The binder covers a mostly helical surface of a KilA-N domain-containing protein from Nostocales, where a stretch rich in lysine and arginine adjoins a more hydrophobic patch. All structures and effects on binding described here are computed, and none has been measured.

Target sequence: MSQIEHFNKLLQDTRRDDGYVNATELCKHFGYRLDKWKRLPKTKARSEALKRTEPNTEPWIVERVGKTWVTWLHPIMAVHLFSHLDRGFAMHVAGIAFRCMTADPTLGADIASRQETTEGLDIISKALQDL

Starting binder sequence: SEEENKKEFVEKALEFDDKALVVYALAYVKVVKLGKDISKVDALLERIQKLQEEVDEYDESGDYKSGKSKEEMIKKIKEADKLLEELFEMLKNQ

Structure prediction before any mutation:
Amino acid sequence: MSQIEHFNKLLQDTRRDDGYVNATELCKHFGYRLDKWKRLPKTKARSEALKRTEPNTEPWIVERVGKTWVTWLHPIMAVHLFSHLDRGFAMHVAGIAFRCMTADPTLGADIASRQETTEGLDIISKALQDL
Amino acid sequence: SEEENKKEFVEKALEFDDKALVVYALAYVKVVKLGKDISKVDALLERIQKLQEEVDEYDESGDYKSGKSKEEMIKKIKEADKLLEELFEMLKNQ
Repeated sequence: MSQIEHFNKLLQDTRRDDGYVNATELCKHFGYRLDKWKRLPKTKARSEALKRTEPNTEPWIVERVGKTWVTWLHPIMAVHLFSHLDRGFAMHVAGIAFRCMTADPTLGADIASRQETTEGLDIISKALQDL
Repeated sequence: SEEENKKEFVEKALEFDDKALVVYALAYVKVVKLGKDISKVDALLERIQKLQEEVDEYDESGDYKSGKSKEEMIKKIKEADKLLEELFEMLKNQ
């Protein structure tokens, strides 16, 4: 499995349906201390800025999942965490955002080729029908 | 003061980080999609990344009581910003 395929799987495995990201699992994967990152001056400033611009949105949510406490990060906060985890991972994620913004059809083909469920394929089929 | 030094550093670091995110995303798209001469891009990225590591270390454990250490770090942020602008101009010409 290529490094790109591992990054994509890592994102899929850590993503919640609302776009929030499992920072606890990501930090575990890269051997990084999430609680240290949360206390950094830059992180505090970004969380405060996010709350000012989106007051109905939490920068992160801490909840218990089974026997484990999980921190879910807002996508904007997560992008900045990625740069502390691995720069290749962070660049990959940023590149996906640009491919979306430029409607790169190879991104769509790549996403479609990774679908393993009928539900996933049906979602893509419906989107194509609206063309 | 220590709090003033921290605030000034954080503001400069955040401004750089926001600009860098956009430029890095553009670099990924241009380099990955074009598959062309990436040696100049890699060299600039390496220099910028080394400066970012110093900034990140200062964010984690810097001596915010020292106005001198803050000024030295802001100077490094300005150096990194100049390199980032060079990278952006290079990517635009693709």

The starting design, a 94-residue minibinder, meets the target with the first two of its three helices. Binder Asp17, Asp18, Asp56 and Glu60 form salt bridges, while Leu21, Ala25, Tyr28 and Val29 cover the hydrophobic patch. Residues below belong to the binder unless assigned to the target.

## Variant 1: V22Y

V22Y in the binder is expected to leave affinity for the target about the same. Val22 in helix 1 makes no stable contact, whereas tyrosine reaches target Phe98. The aromatic contact brings no evident benefit, and the starting design is retained.

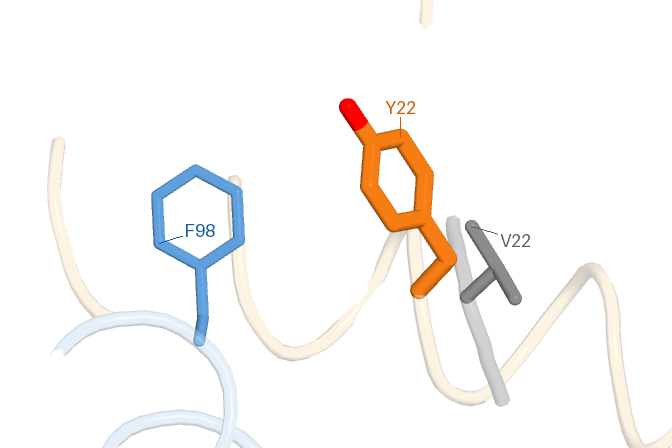
V22Y beside target Phe98, with the old side chain in gray, the new one in orange and the target residue in blue. Only one of the repeated predictions is pictured each time, with dashes for its possible hydrogen bonds; the text follows the consensus of the predictions, so the two can differ.

## Variant 2: K76M

K76M seems to enhance predicted affinity and gives the best design so far. Neither side chain at this helix 3 position engages the target, so the effect is presumably indirect. Among other changes, Asp17 gains a hydrogen bond to target His84, while Tyr28 loses one to target His92.

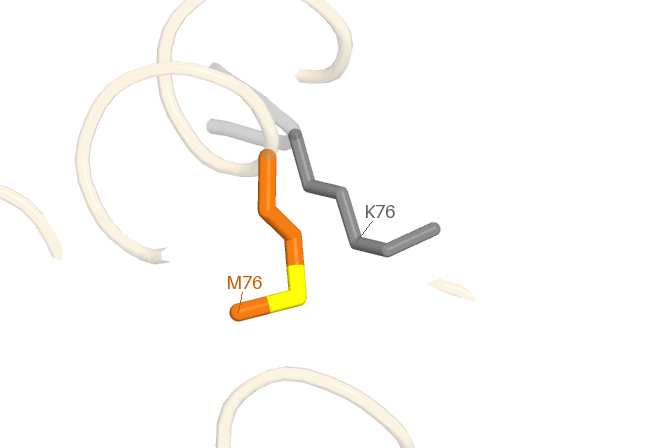
K76M, with the old binder superposed on the new pose and no target residue close enough to draw.

## Variant 3: V10I/D56N/E60R/Y64Q

With V10I/D56N/E60R/Y64Q, predicted binding goes down, and the set is dropped. No reliable binding geometry emerges. Asp56 and Glu60 in helix 2 previously paired with target Lys42 and Lys36, so neutralizing one charge and reversing the other may contribute, although no replacement is isolated.

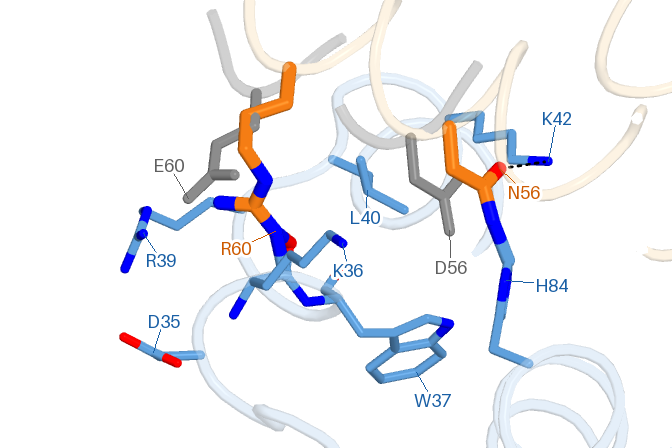
D56N/E60R with target residues including Lys36, Leu40, Lys42 and His84.

## Variant 4: A25P

A25P in the binder is expected to lower affinity for the target sharply and is rejected. Ala25 rests against target Ala94, but the proline variant cannot be placed with confidence. Proline lacks a backbone amide hydrogen and probably distorts helix 1.

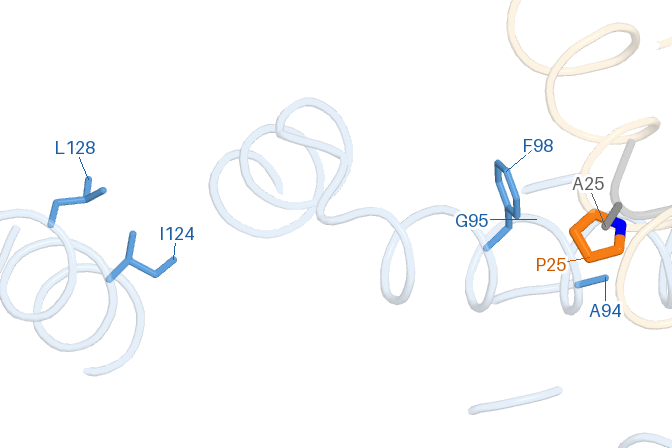
A25P with target residues including Ala94, Gly95 and Phe98.

## Variant 5: V32I

V32I seems to diminish predicted affinity and is not kept. Val32 in helix 1 has no persistent partner, while the larger isoleucine meets target Ile4. This added hydrophobic contact does not explain the decline.

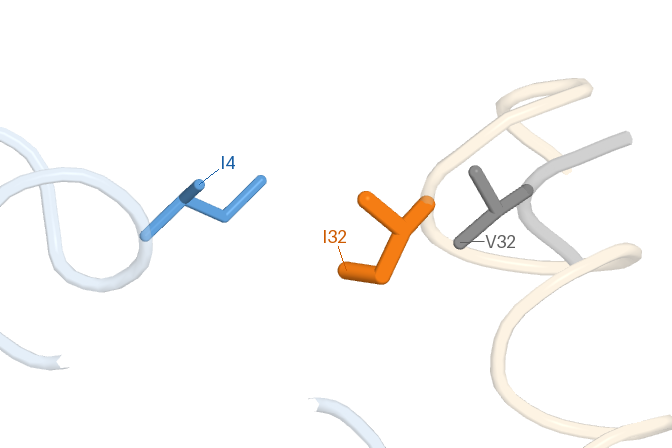
V32I beside target Ile4.

## Variant 6: L26F

For L26F, computed binding goes down, so leucine stays. Neither residue at this helix 1 position touches the target consistently, leaving the cause unresolved.

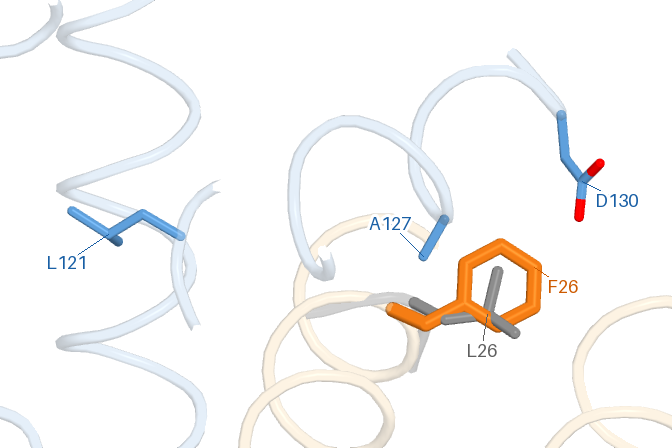
L26F with target Leu121, Ala127 and Asp130.

## Variant 7: D42R

D42R in the binder is expected, with some doubt, to lower affinity and is set aside. Asp42 in helix 2 forms a salt bridge with target Arg87, whereas arginine finds no stable partner. Ala27 also loses contact with target Met91. An acid plausibly suits this basic neighborhood better.

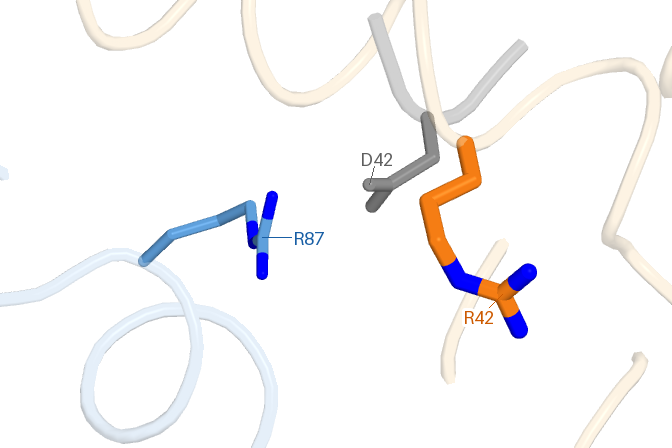
D42R beside target Arg87.

## Variant 8: K36V

K36V seems to enhance modelled affinity and is carried forward with K76M. This binder loop position has no lasting target contact in either form, suggesting an indirect effect. Glu46 now meets target Arg87, and Gln52 hydrogen-bonds to target Ser83. Asp17 trades its bond to target His84 for packing against target Lys42.

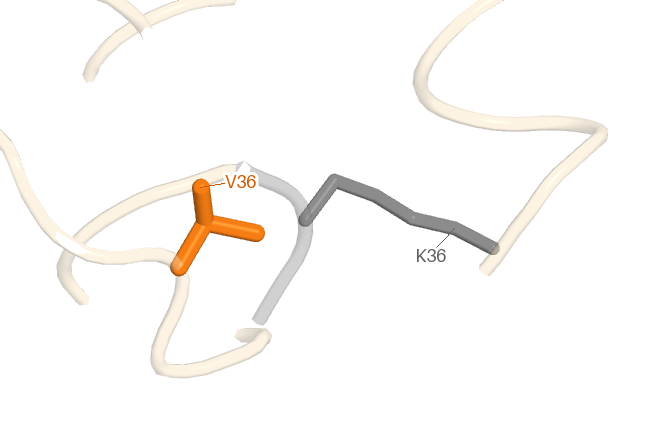
K36V, with no target residue near enough to show.

## Variant 9: V10I

With V10I alone, predicted binding goes down, and valine is retained. Val10 in helix 1 sits against target Pro41 and Lys42, but isoleucine keeps only the proline contact. The binder shifts, and target Arg87 exchanges its salt bridge with binder Asp42 for one with Asp56. The extra bulk may fit poorly here.

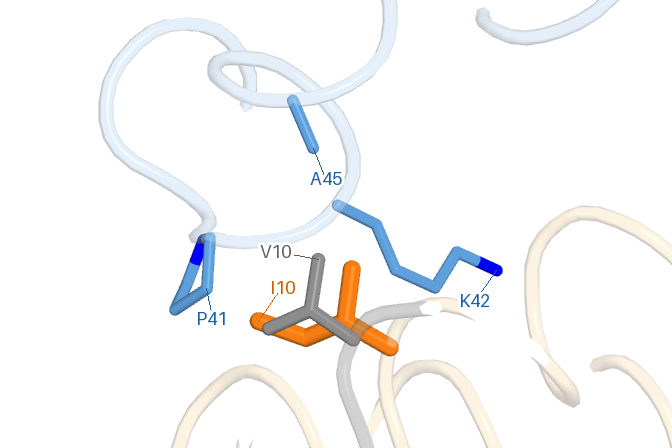
V10I with target Pro41, Lys42 and Ala45.

## Variant 10: L45E

L45E in the binder is expected to lower affinity greatly and is discarded. Leu45 in helix 2 lies against target Arg87. Glutamate keeps that contact and adds a salt bridge, but the arginine loses its bridge to Asp42 and its packing with Glu46. The Gln52 bond to target Ser83 also disappears. A charge in this nonpolar position apparently disrupts more than it supplies.

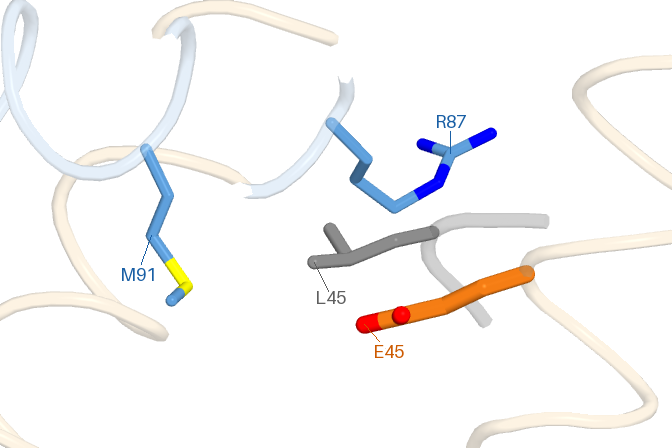
L45E with target Arg87 and Met91.

## Variant 11: D59V

D59V seems to diminish computed affinity and is not adopted. Asp59 in helix 2 contacts target Pro41 and Lys42 and hydrogen-bonds to the latter's backbone. Valine's side chain cannot make that bond and touches only the proline, while Glu60 loses its salt bridge to target Lys36. The aspartate may therefore anchor this end of the helix.

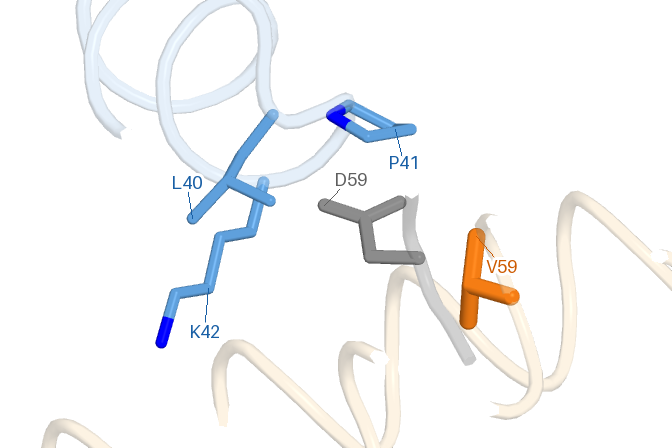
D59V with target Leu40, Pro41 and Lys42.

## Variant 12: E72F

For E72F, predicted binding goes up, and the replacement joins the best design so far. Neither residue at this helix 3 position holds a target contact. Elsewhere, Tyr24 gains a hydrogen bond to the backbone of target Ser83 and Gln49 gains one to target Arg87, while Tyr28 leaves target His92. The benefit is probably indirect.

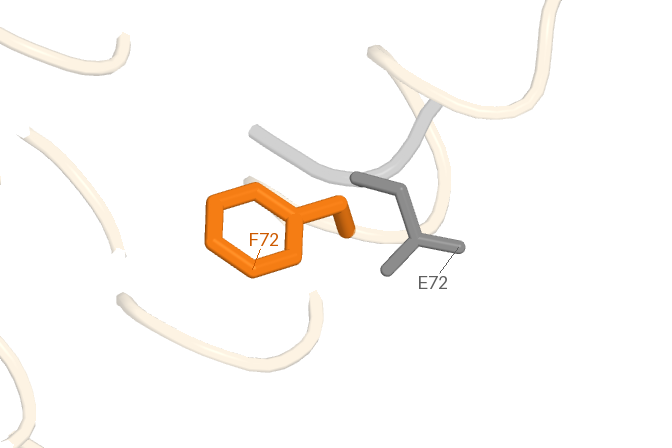
E72F, with no target residue within drawing range.

## Variant 13: Y28F/L45R/E46W/E60L

Y28F/L45R/E46W/E60L in the binder is expected to lower affinity severely and is rejected. Phe28 lacks the hydroxyl of Tyr28, and the hydrogen bond to target Arg99 is lost. Arg45 bonds to the backbone of target Arg87 but brings like charges together, while Trp46 packs there as Glu46 did. Leu60 gives up the salt bridge to target Lys36 despite broader packing. Poorer charge matching is a plausible cause, but the effects cannot be separated.

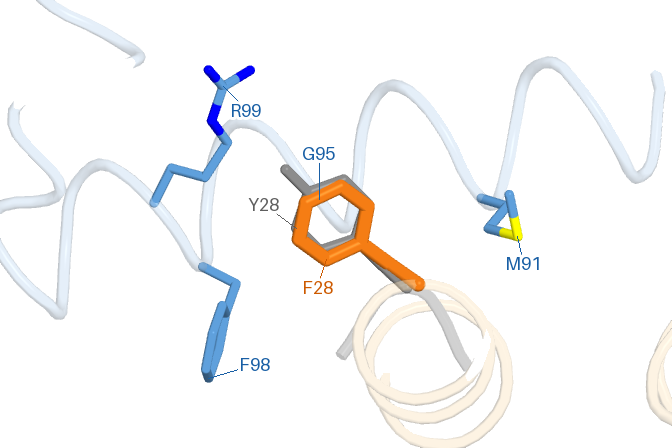
Y28F with target Met91, Gly95, Phe98 and Arg99.

## Variant 14: Y28M

Y28M seems to diminish predicted affinity, so tyrosine remains. Tyr28 in helix 1 lies against target Gly95 and Arg99 and hydrogen-bonds to the arginine. Methionine contacts target Met91, His92 and Gly95 without that bond, and Gln49 loses its bond to target Arg87. A flexible chain may substitute poorly for the ring and its hydroxyl.

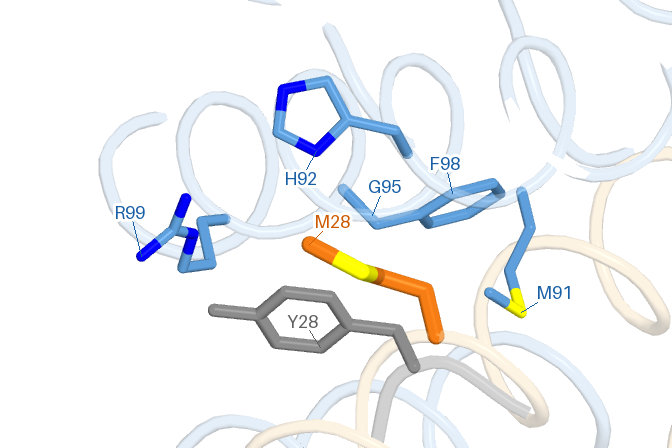
Y28M with target residues including Met91, His92, Gly95 and Arg99.

## Variant 15: D18A/V22P/V55E/E60Q

With D18A/V22P/V55E/E60Q, modelled binding falls steeply, and the set is dropped. The complex has no dependable predicted arrangement. The replacements remove the acids paired with target Arg46 and Lys36, put proline into helix 1, and add charge where Val55 only grazed target Lys42. Any of these could contribute.

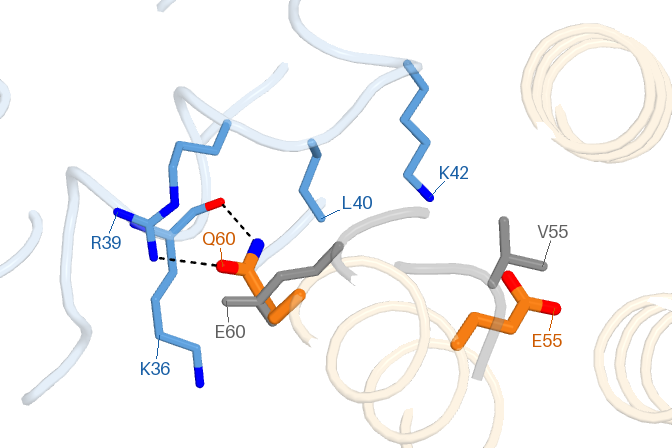
V55E/E60Q with target Lys36, Arg39, Leu40 and Lys42.

## Variant 16: K12L/K30L/E57D/F88M

K12L/K30L/E57D/F88M in the binder is expected to raise affinity for the target, and all four replacements are kept. None of the original residues engages the target steadily. Of the new ones, only Met88 in helix 3 does, reaching target Ile123. Elsewhere, Tyr28 regains target His92 and Val31 meets target Met91, while Val29 leaves target Phe98. No single replacement can be credited.

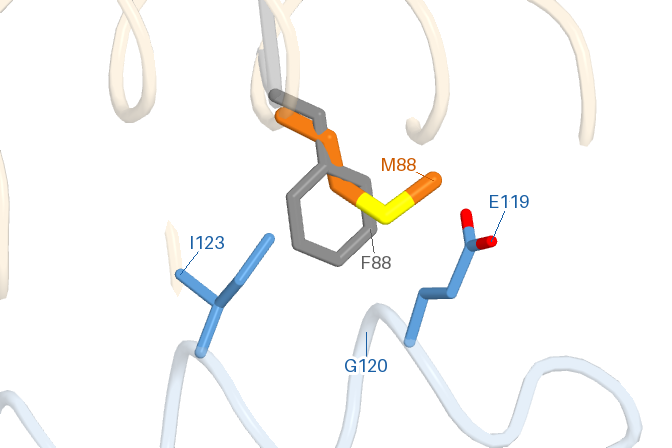
F88M with target Glu119, Gly120 and Ile123, with the old binder superposed on the new pose.

## Variant 17: Q49K

For Q49K, predicted binding goes down, and glutamine stays. Gln49 in helix 2 hydrogen-bonds to the backbone of target Leu85, whereas lysine only skims target His84 through Arg87. Leu45 also loses contact with target Met91. The missing bond and a positive charge near the arginine may both matter.

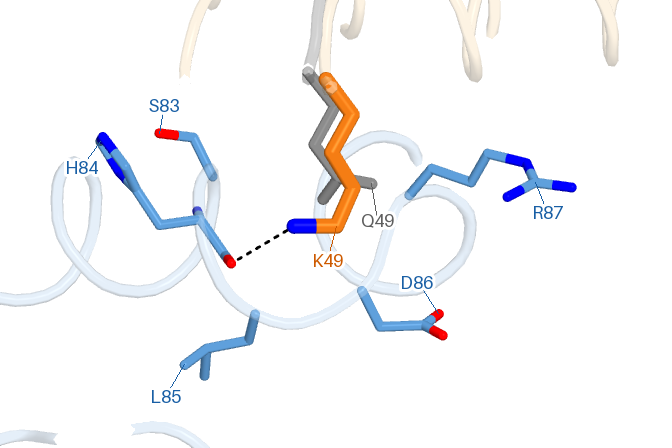
Q49K with target Ser83, His84, Leu85, Asp86 and Arg87.

## Final design and interface preferences

The best design overall is variant 16, which carries K12L/K30L/K36V/E57D/E72F/K76M/F88M. Its interface is confidently modelled, and it is predicted to bind far better than the starting design.

Final binder sequence: SEEENKKEFVELALEFDDKALVVYALAYVLVVKLGVDISKVDALLERIQKLQEEVDDYDESGDYKSGKSKEFMIKMIKEADKLLEELMEMLKNQ

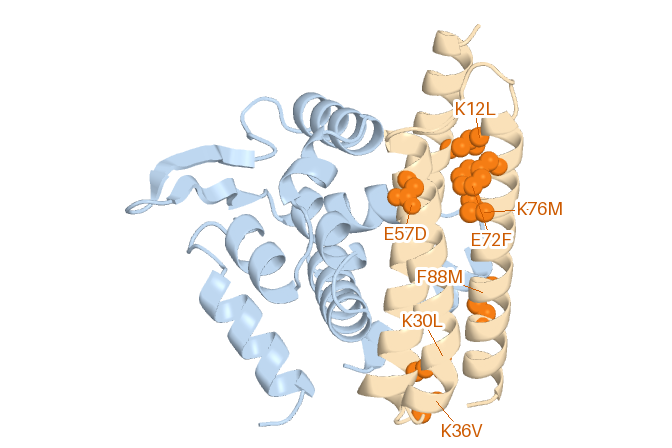
The final complex, with the target in pale blue, the binder in pale orange and side chains that differ from the start as orange spheres.

The predictions favor acids facing the target's basic residues: Asp17 and Asp56 at target Lys42, Asp18 at target Arg46, Glu60 at target Lys36 and probably Asp42 at target Arg87. They also favor polar side chains that bond to the target backbone, as Tyr24, Gln49 and Asp59 do. Of these positions, only 42, 49 and 59 are tested individually.

For packing, they favor compact Val10 at target Pro41, small, helix-compatible Ala25 at target Ala94, Tyr28 over target Gly95, and nonpolar Leu45 against target Arg87 and Met91. Binder Leu14 and Leu21 add further hydrophobic contact. Every predicted gain includes exchanging a charged residue outside the direct interface for a hydrophobic one, although the contacts do not establish why this helps.

The predictions disfavor proline in helix 1, added positive charge near target Arg87, an acid at binder position 45, and extra bulk at binder positions 10, 26 and 32. Overall, they favor preserving the existing salt bridges and hydrogen bonds over adding an isolated contact.